Scientist: The starting design is a 74-residue minibinder: QESIIDLVRNRLIKIFKEYKASDEERKEFEKSFEELIEDFESDGFDIDEGDDDLEFVQAADLLLNRFRKELKKR

Its target is a bacterial DUF7689 domain-containing protein: MNDLSLPKDFPNSVAEPFTITSPITRNYNCIAWAFGDDSKWYWPDDYGIGFWPIPLKRECSSESFVDLFKSIGFVPCKTDKYETNFEKIALFLDVHGFPTHAAKQIDEHKWSSKLGEHHDVSHTIKSIEDGLYGKAIIFMKRKKMVK

The predicted pose of the binder on its target:
Amino acid sequence: MNDLSLPKDFPNSVAEPFTITSPITRNYNCIAWAFGDDSKWYWPDDYGIGFWPIPLKRECSSESFVDLFKSIGFVPCKTDKYETNFEKIALFLDVHGFPTHAAKQIDEHKWSSKLGEHHDVSHTIKSIEDGLYGKAIIFMKRKKMVK
Amino acid sequence: QESIIDLVRNRLIKIFKEYKASDEERKEFEKSFEELIEDFESDGFDIDEGDDDLEFVQAADLLLNRFRKELKKR
């Protein structure tokens, strides 16, 4: 699906609206955004078209996506609650357990993610659940650089 | 140069062979694949001209993985 309709694809977004935070761009996807790379489309597809860092396993699985974020210092954590001095990401899984989306935590209330080829948006976890991306199932964190 | 749609379709055919998909299963999954193509092209994008090709590849990869899992389970 190349056109993401907020009410259709994100049923919770009516009650908890998104805030658009970037222009539309095709330079990167949600995985790249959460990884901190705004120049590539990260996906471990069978065809070798999406970018996936070597030597990480090229497989559409929660394990492979967890390994991606481990490579830049994230470790699994129990909750999406904000923790001072930590960065957090959330991985979304569909009903079959396949990864579909990733988001970065901004603060106590809000997350940010890239909606495919569309905008970066600011949102709650709830607002993007139960539609196109399924549910946020895996959380990971790493320490912020204190400055 | 092989089109992105043909690459994915050829992968789908390989999945059907590997898991011995029935004619009914094959028709159902092919319909879902054609619907995905229609969704992308309904906005005037052309997948084979590079419009939305990466997003299409991502969506198609997920769809085929779901098909593979469903066939393996039975």
């Amino acid at each position: 699906m190349n056109d993401l309709s907020l009410p259709k694809d994100f049923p919770n977004s009516v009650a908890e609206p998104f805030t658009i935070t970037s222009p539309i761009t095709r330079n990167y996807n949600c995985i790249a955004w959460a990884f901190g790379d705004d120049s590539k489309w990260y996906w471990p597809d069978d065809y070798g078209i999406g970018f996936w860092p070597i030597p990480l396993k090229r497989e559409c699985s929660s394990e492979s996506f967890v390994d991606l974020f481990k490579s830049i210092g994230f470790v699994p954590c129990k909750t999406d609650k904000y923790e001072t001095n930590f960065e957090k990401i959330a991985l979304f899984l569909d009903v079959h357990g396949f990864p579909t989306h990733a988001a970065k935590q901004i603060d106590e209330h809000k997350w940010s993610s890239k909606l495919g080829e569309h905008h970066d948006v600011s949102h709650t976890i709830k607002s993007i659940e139960d539609g196109l991306y399924g549910k946020a199932i895996i959380f990971m964190k790493r320490k912020k650089m204190v400055k | 140069q092989e089109s992105i749609i043909d690459l994915v379709r050829n992968r789908l055919i390989k999945i059907f062979k590997e898991y011995k998909a029935s004619d009914e299963e094959r028709k159902e999954f092919e319909k879902s694949f054609e619907e995905l193509i229609e969704d992308f092209e309904s906005d005037g994008f052309d997948i084979d001209e590079g419009d939305d090709d990466l997003e299409f590849v991502q969506a198609a990869d997920l769809l085929l993985n779901r098909f593979r899992k469903e066939l393996k389970k039975r």

How do they fit together?

Colleague: All the structures and binding outcomes here are computed predictions, with no experimental measurement behind them. The binder's third helix lies across target loops bearing Trp41, Trp43 and Phe98. Its first helix meets target Asp46 and Tyr47, and the loop before its third helix reaches target Arg26.

Scientist: What does the swap Glu55Leu do to the binder?

Colleague: Glu55, in the third helix, rests against target Trp41 and Glu117 and hydrogen-bonds to the latter's backbone. Replacing it is predicted to be deleterious. Leucine touches both residues but cannot make that bond, which may matter more than relieving repulsion between the glutamates.

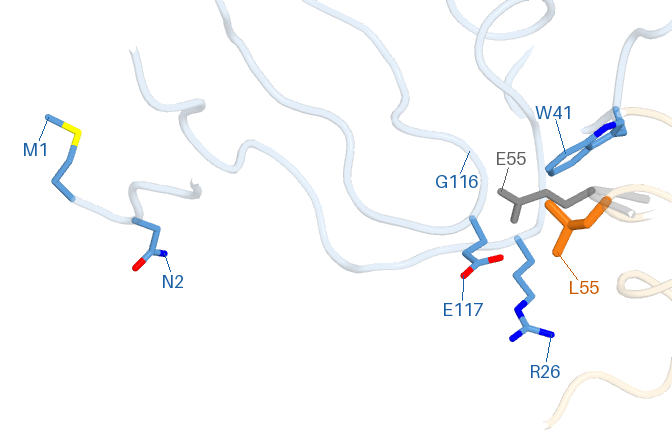
Glu55Leu near target Trp41 and Glu117, with the old side chain gray, the new one orange and target residues blue. In every panel, a dashed line is a polar contact in that particular model; the text follows the consensus of the predictions, so the two can differ.

Scientist: What about Phe40Pro, Asp43Asn and Leu62Glu together?

Colleague: In the second helix, Phe40 touches target Met1 and Asp43 sits near target Asp3; in the third, Leu62 meets target Trp43. This step is expected to hurt. Pro40 and Asn43 make no lasting contact, while Glu62 stays against the tryptophan. Proline may disrupt the helix, and a charge may suit the aromatic surface poorly, but these effects cannot be separated.

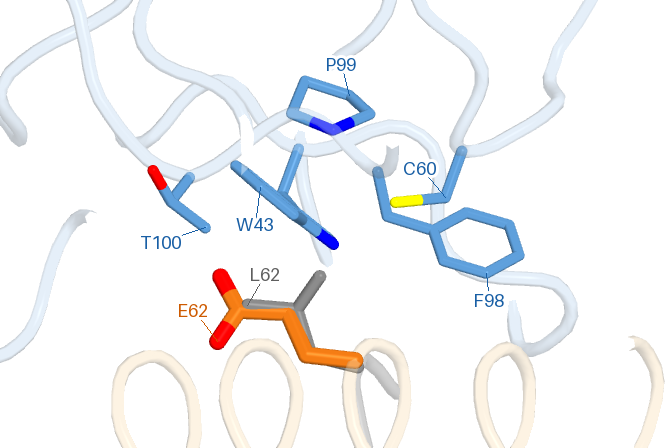
Leu62Glu beside target Trp43 and Phe98.

Scientist: And Arg26Lys, Asp39Lys and Asp61Thr?

Colleague: In the second helix, the binder's Arg26 has no steady partner and Asp39 grazes target Met1. Asp61, in the third, hydrogen-bonds to target Trp43 beside target Asp45 and Asp46. The combination is predicted to be neutral, so the starting design stays. Thr61 keeps the bond and touches target Cys60, suggesting that a hydroxyl can serve here too.

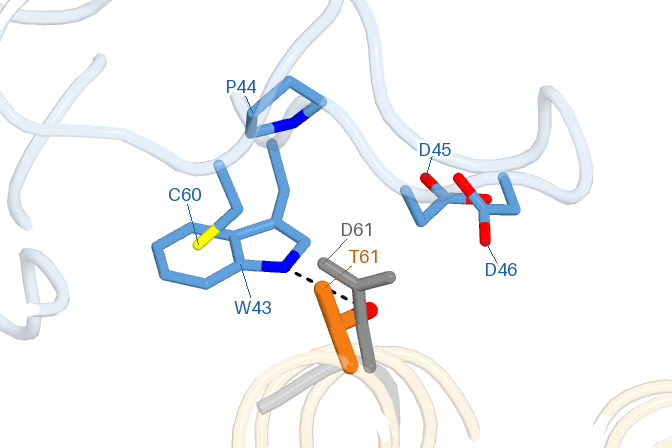
Asp61Thr among target Trp43, Asp45, Asp46 and Cys60.

Scientist: How does Arg11Lys fare?

Colleague: Arg11, in the first helix, lies against target Asp46 and Tyr47. The swap is expected to hurt. Lysine forms a salt bridge with Asp46 but leaves Tyr47, and binder Arg68 loses its own bridge to Asp46. The new pairing probably fails to repay those losses.

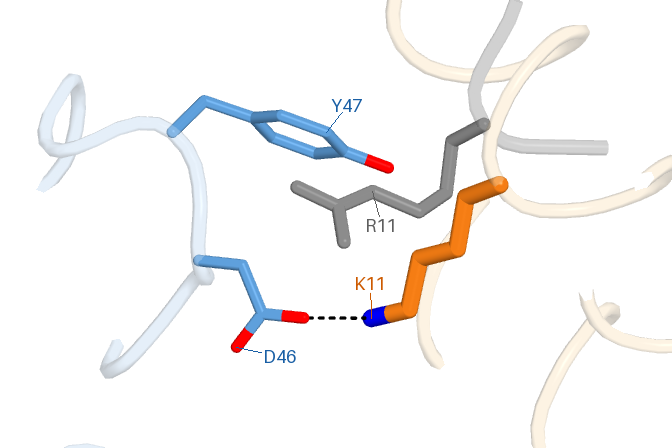
Arg11Lys beside target Asp46 and Tyr47.

Scientist: What happens with Gly50Pro?

Colleague: The binder's Gly50, in the loop before the third helix, hydrogen-bonds through its backbone to target Arg26. Proline is predicted to be beneficial, and this becomes the best design so far. Pro50 has no stable target contact, but binder Ile4 now meets target Ile49, and binder Asp61 bonds to the backbone of target Asp46. A stiffer loop may help seat the helices.

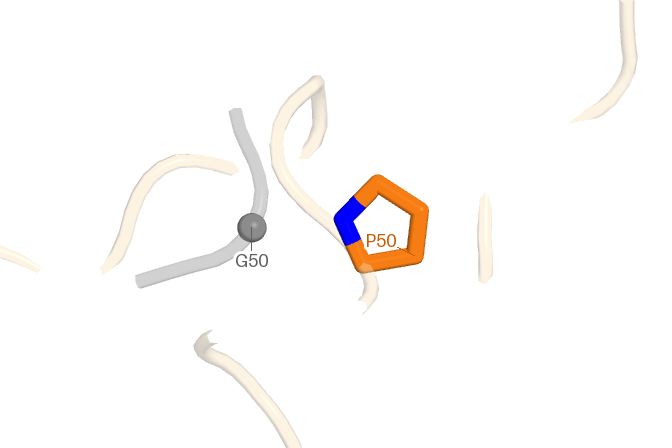
Gly50Pro, with the old binder overlaid on the new pose and no target residue close enough to draw.

Scientist: With Pro50 carried forward, what does Glu55Leu do?

Colleague: Glu55 still touches target Trp41 and bonds to the backbone of target Glu117. Here leucine is predicted to be strongly deleterious. It keeps the packing, but that bond disappears, as does binder Asp61's bond to target Asp46. Again, a polar anchor seems important.

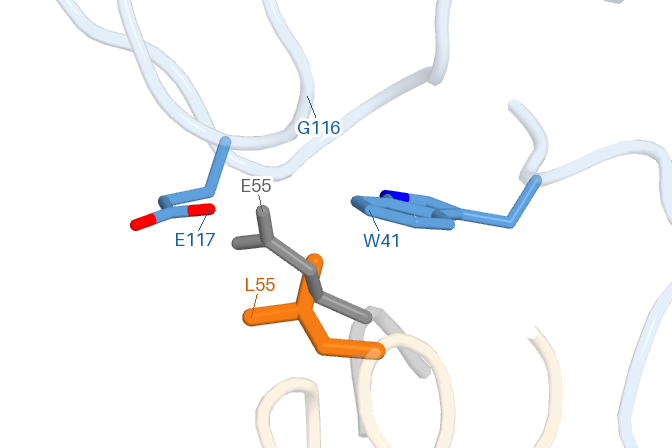
Glu55Leu near target Trp41, Gly116 and Glu117.

Scientist: What about Asn65Tyr, further along the third helix?

Colleague: Asn65 rests on target Phe98. Tyrosine is expected to hurt badly. It still meets Phe98, but binder Gln58 loses its hydrogen bond to target Trp41, and binder Asp61 leaves target Asp45. The larger ring may push the helix out of position.

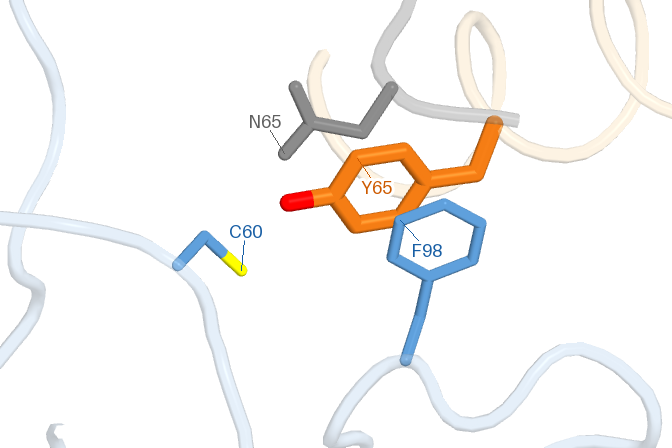
Asn65Tyr beside target Cys60 and Phe98.

Scientist: And Ile4Val, in the first helix?

Colleague: Ile4 leans on target Ile49. Shortening it is predicted to be neutral, and the swap is not kept. Valine only brushes Ile49, so this contact probably contributes little.

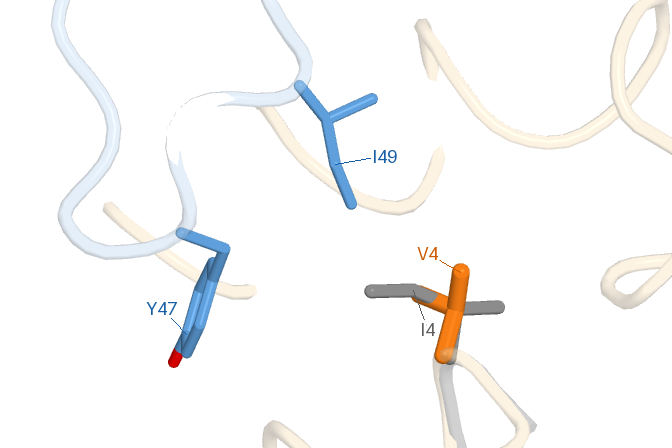
Ile4Val near target Tyr47 and Ile49.

Scientist: Suppose Arg11Lys, Leu54Glu and Glu55Gln come together.

Colleague: In the best design so far, Arg11 touches target Tyr47 and forms a salt bridge with target Asp46. Leu54, in the third helix, sits against target Trp41 and Ile49, while Glu55 holds the backbone of target Glu117. The step is predicted to be deleterious. Lys11 and Glu54 keep those partners, but Gln55 bonds to the backbone of target Arg26 instead. Losing that anchor or putting charge on a hydrophobic patch could be responsible.

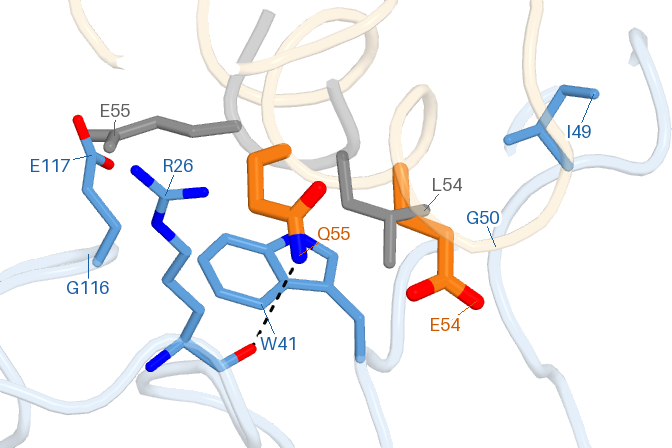
Glu55Gln and Leu54Glu among target Arg26, Trp41, Ile49 and Glu117.

Scientist: What of Leu7Arg, Arg11Lys and Lys17Ala, all in the first helix?

Colleague: Leu7 skims target Tyr47, Arg11 engages target Asp46 and Tyr47, and Lys17 has no regular partner. Together the swaps are expected to hurt. Arg7 gains a hydrogen bond to Tyr47's backbone and Lys11 keeps the salt bridge, but binder Asp61 loses its packing against target Asp45 and its bond to Asp46. Those losses may outweigh the gain.

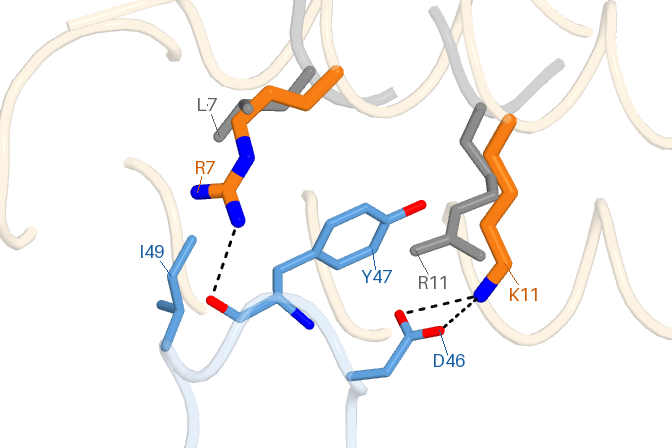
Arg11Lys and Leu7Arg near target Asp46, Tyr47 and Ile49.

Scientist: How about Leu54Val alone?

Colleague: Leu54 nestles against target Trp41 and Ile49. Valine is predicted to be strongly deleterious. It reaches both, yet binder Val57 loses contact with Ile49 and binder Gln58 loses its bond to Trp41. The shorter, beta-branched side chain may change how the neighbouring helix turns sit, so hydrophobicity alone seems insufficient.

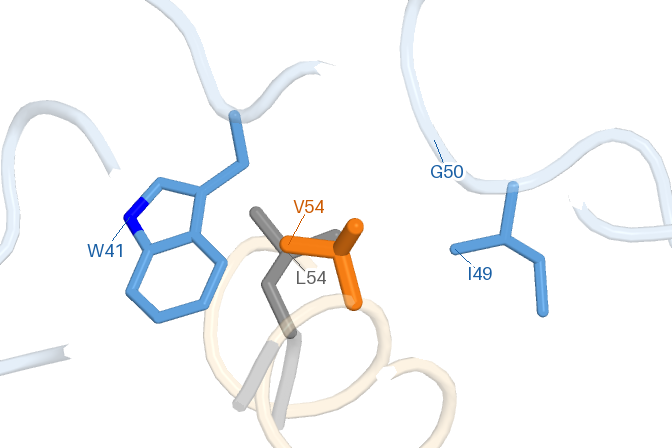
Leu54Val beside target Trp41 and Ile49.

Scientist: And Glu55Asp?

Colleague: Glu55 lies along target Trp41 and reaches the backbone of target Glu117. Aspartate is expected to hurt. It retains the charge and packing but loses the hydrogen bond, probably because it is one carbon shorter.

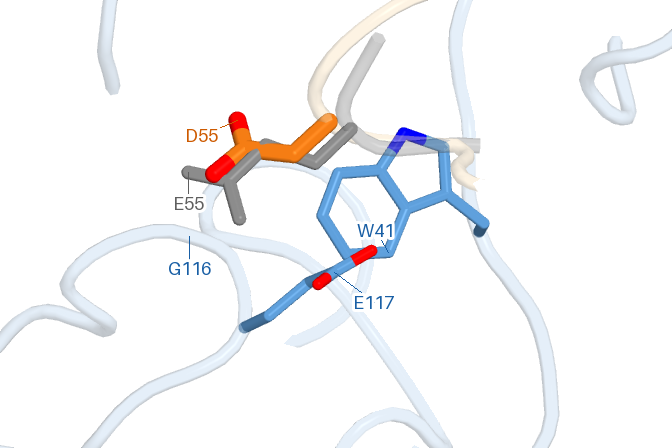
Glu55Asp near target Trp41 and Glu117.

Scientist: What if Glu55Asp comes with Arg11Pro and Leu54Asn?

Colleague: Arg11 contacts target Asp46 and Tyr47, while Leu54 and Glu55 together cover target Trp41, Ile49 and Glu117. This step is predicted to be deleterious. Asn54 and Asp55 both hydrogen-bond to Glu117, but Asn54 leaves Ile49 and Pro11 loses both partners. Lost packing and a proline within a helix plausibly outweigh those bonds.

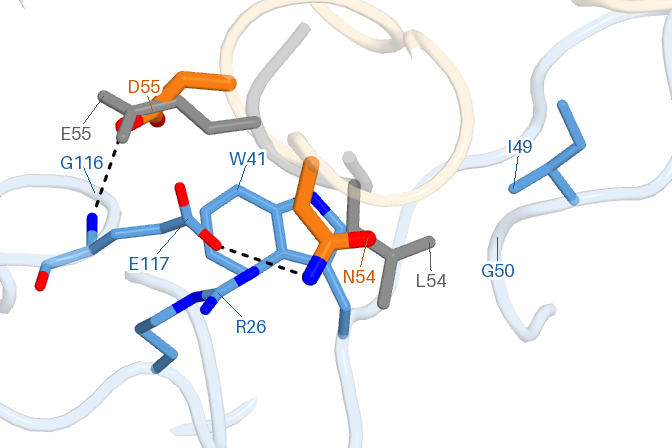
Glu55Asp and Leu54Asn among target Trp41, Ile49 and Glu117.

Scientist: How do Val8Ile, Glu55Leu and Asp61Thr fare together?

Colleague: Val8, in the first helix, touches target Tyr47. Glu55 bonds to target Glu117, and Asp61 to target Trp43 and Asp46. The combination is expected to hurt. Ile8 keeps Tyr47 and Thr61 keeps Trp43, but the bonds to the Glu117 and Asp46 backbones vanish. That fits the earlier Glu55Leu results, though the other swaps may contribute.

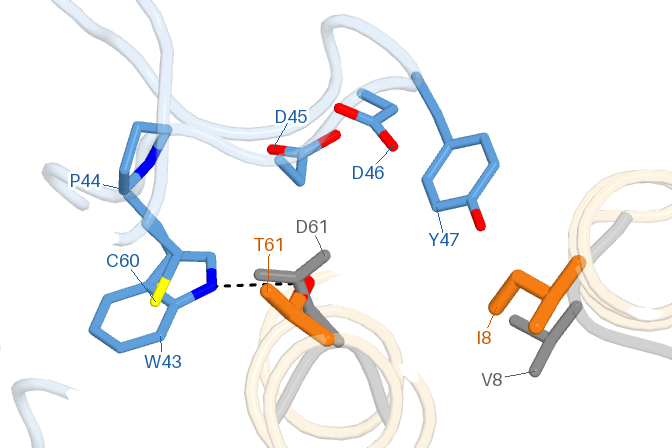
Asp61Thr and Val8Ile near target Trp43, Asp46 and Tyr47.

Scientist: What about Val8Arg, Arg11His and Asn65Trp?

Colleague: Val8 and Arg11 share target Tyr47, Arg11 also pairs with target Asp46, and Asn65 meets target Phe98. These swaps are predicted to be deleterious. Arg8 stays on Tyr47 and Trp65 spreads onto target Glu59 and Cys60, but His11 hardly reaches either partner. Looser contact at position 11 or bulk at 65 could explain it.

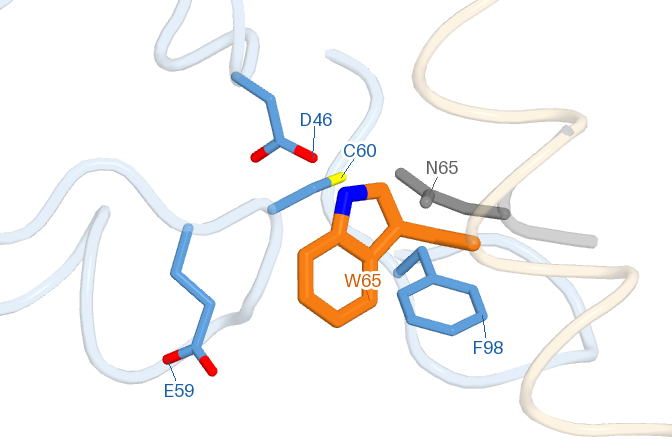
Asn65Trp beside target Glu59, Cys60 and Phe98.

Scientist: And Leu7Arg, Val8Ile and Arg11Asp?

Colleague: Leu7 grazes target Tyr47, Val8 and Arg11 rest against it, and Arg11 bridges to target Asp46. This step is expected to help, and all three swaps are kept. Arg7 hydrogen-bonds to Tyr47's backbone, Arg7 and Ile8 press against the tyrosine, and Asp11 hydrogen-bonds to it. Binder Leu62 also shifts from target Trp43 to Phe98. Surrounding Tyr47 may more than repay the lost salt bridge, but no single swap can take the credit.

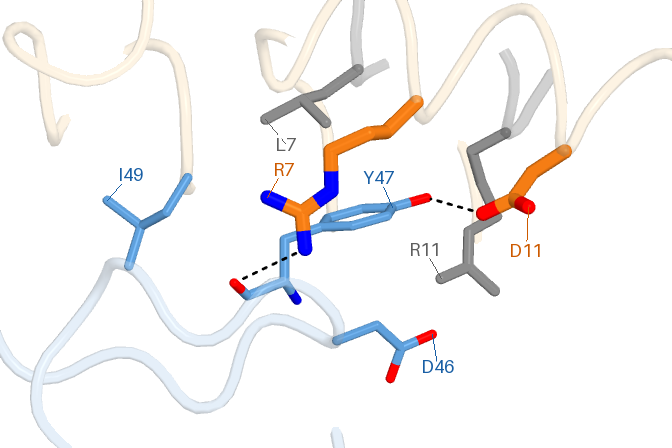
Arg11Asp and Leu7Arg near target Asp46, Tyr47 and Ile49.

Scientist: Which design is best overall?

Colleague: The one carrying Leu7Arg, Val8Ile, Arg11Asp and Gly50Pro. It is predicted to be far better than the start, with a confidently modelled interface. Its sequence is: QESIIDRIRNDLIKIFKEYKASDEERKEFEKSFEELIEDFESDGFDIDEPDDDLEFVQAADLLLNRFRKELKKR

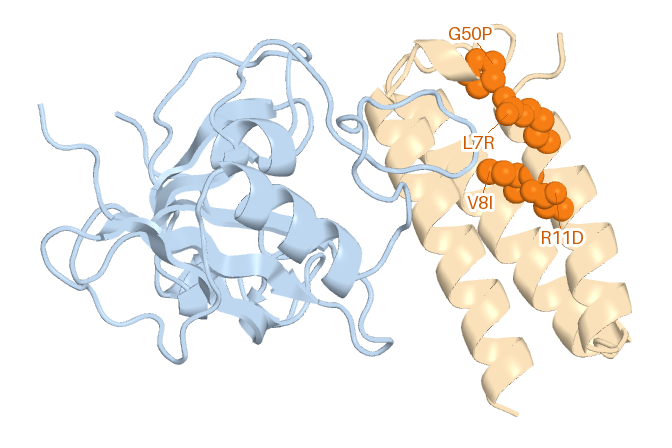
The whole final complex, with the target pale blue, the binder pale orange and side chains that differ from the start as orange spheres.

Scientist: So what does this target want from a binder?

Colleague: The predictions favor a third helix fitted closely to the target's aromatic residues. That means leucine at 54 against target Trp41 and Ile49, and glutamate at 55 reaching the backbone of target Glu117. Binder Gln58 and Asp61 supply hydrogen bonds to target Trp41 and Trp43, respectively. Further along, binder Leu62, a compact Asn65, Arg66 and Lys69 gather around target Phe98, with Arg66 bridging to target Asp94.

They also favor proline at binder loop position 50, and Arg7, Ile8 and Asp11 as a group around target Tyr47. They argue against valine at 54, leucine or aspartate at 55, tyrosine at 65 and lysine at 11. Helix prolines and polar replacements for Leu54 or Leu62 look unfavorable too, though that evidence comes only from combined swaps.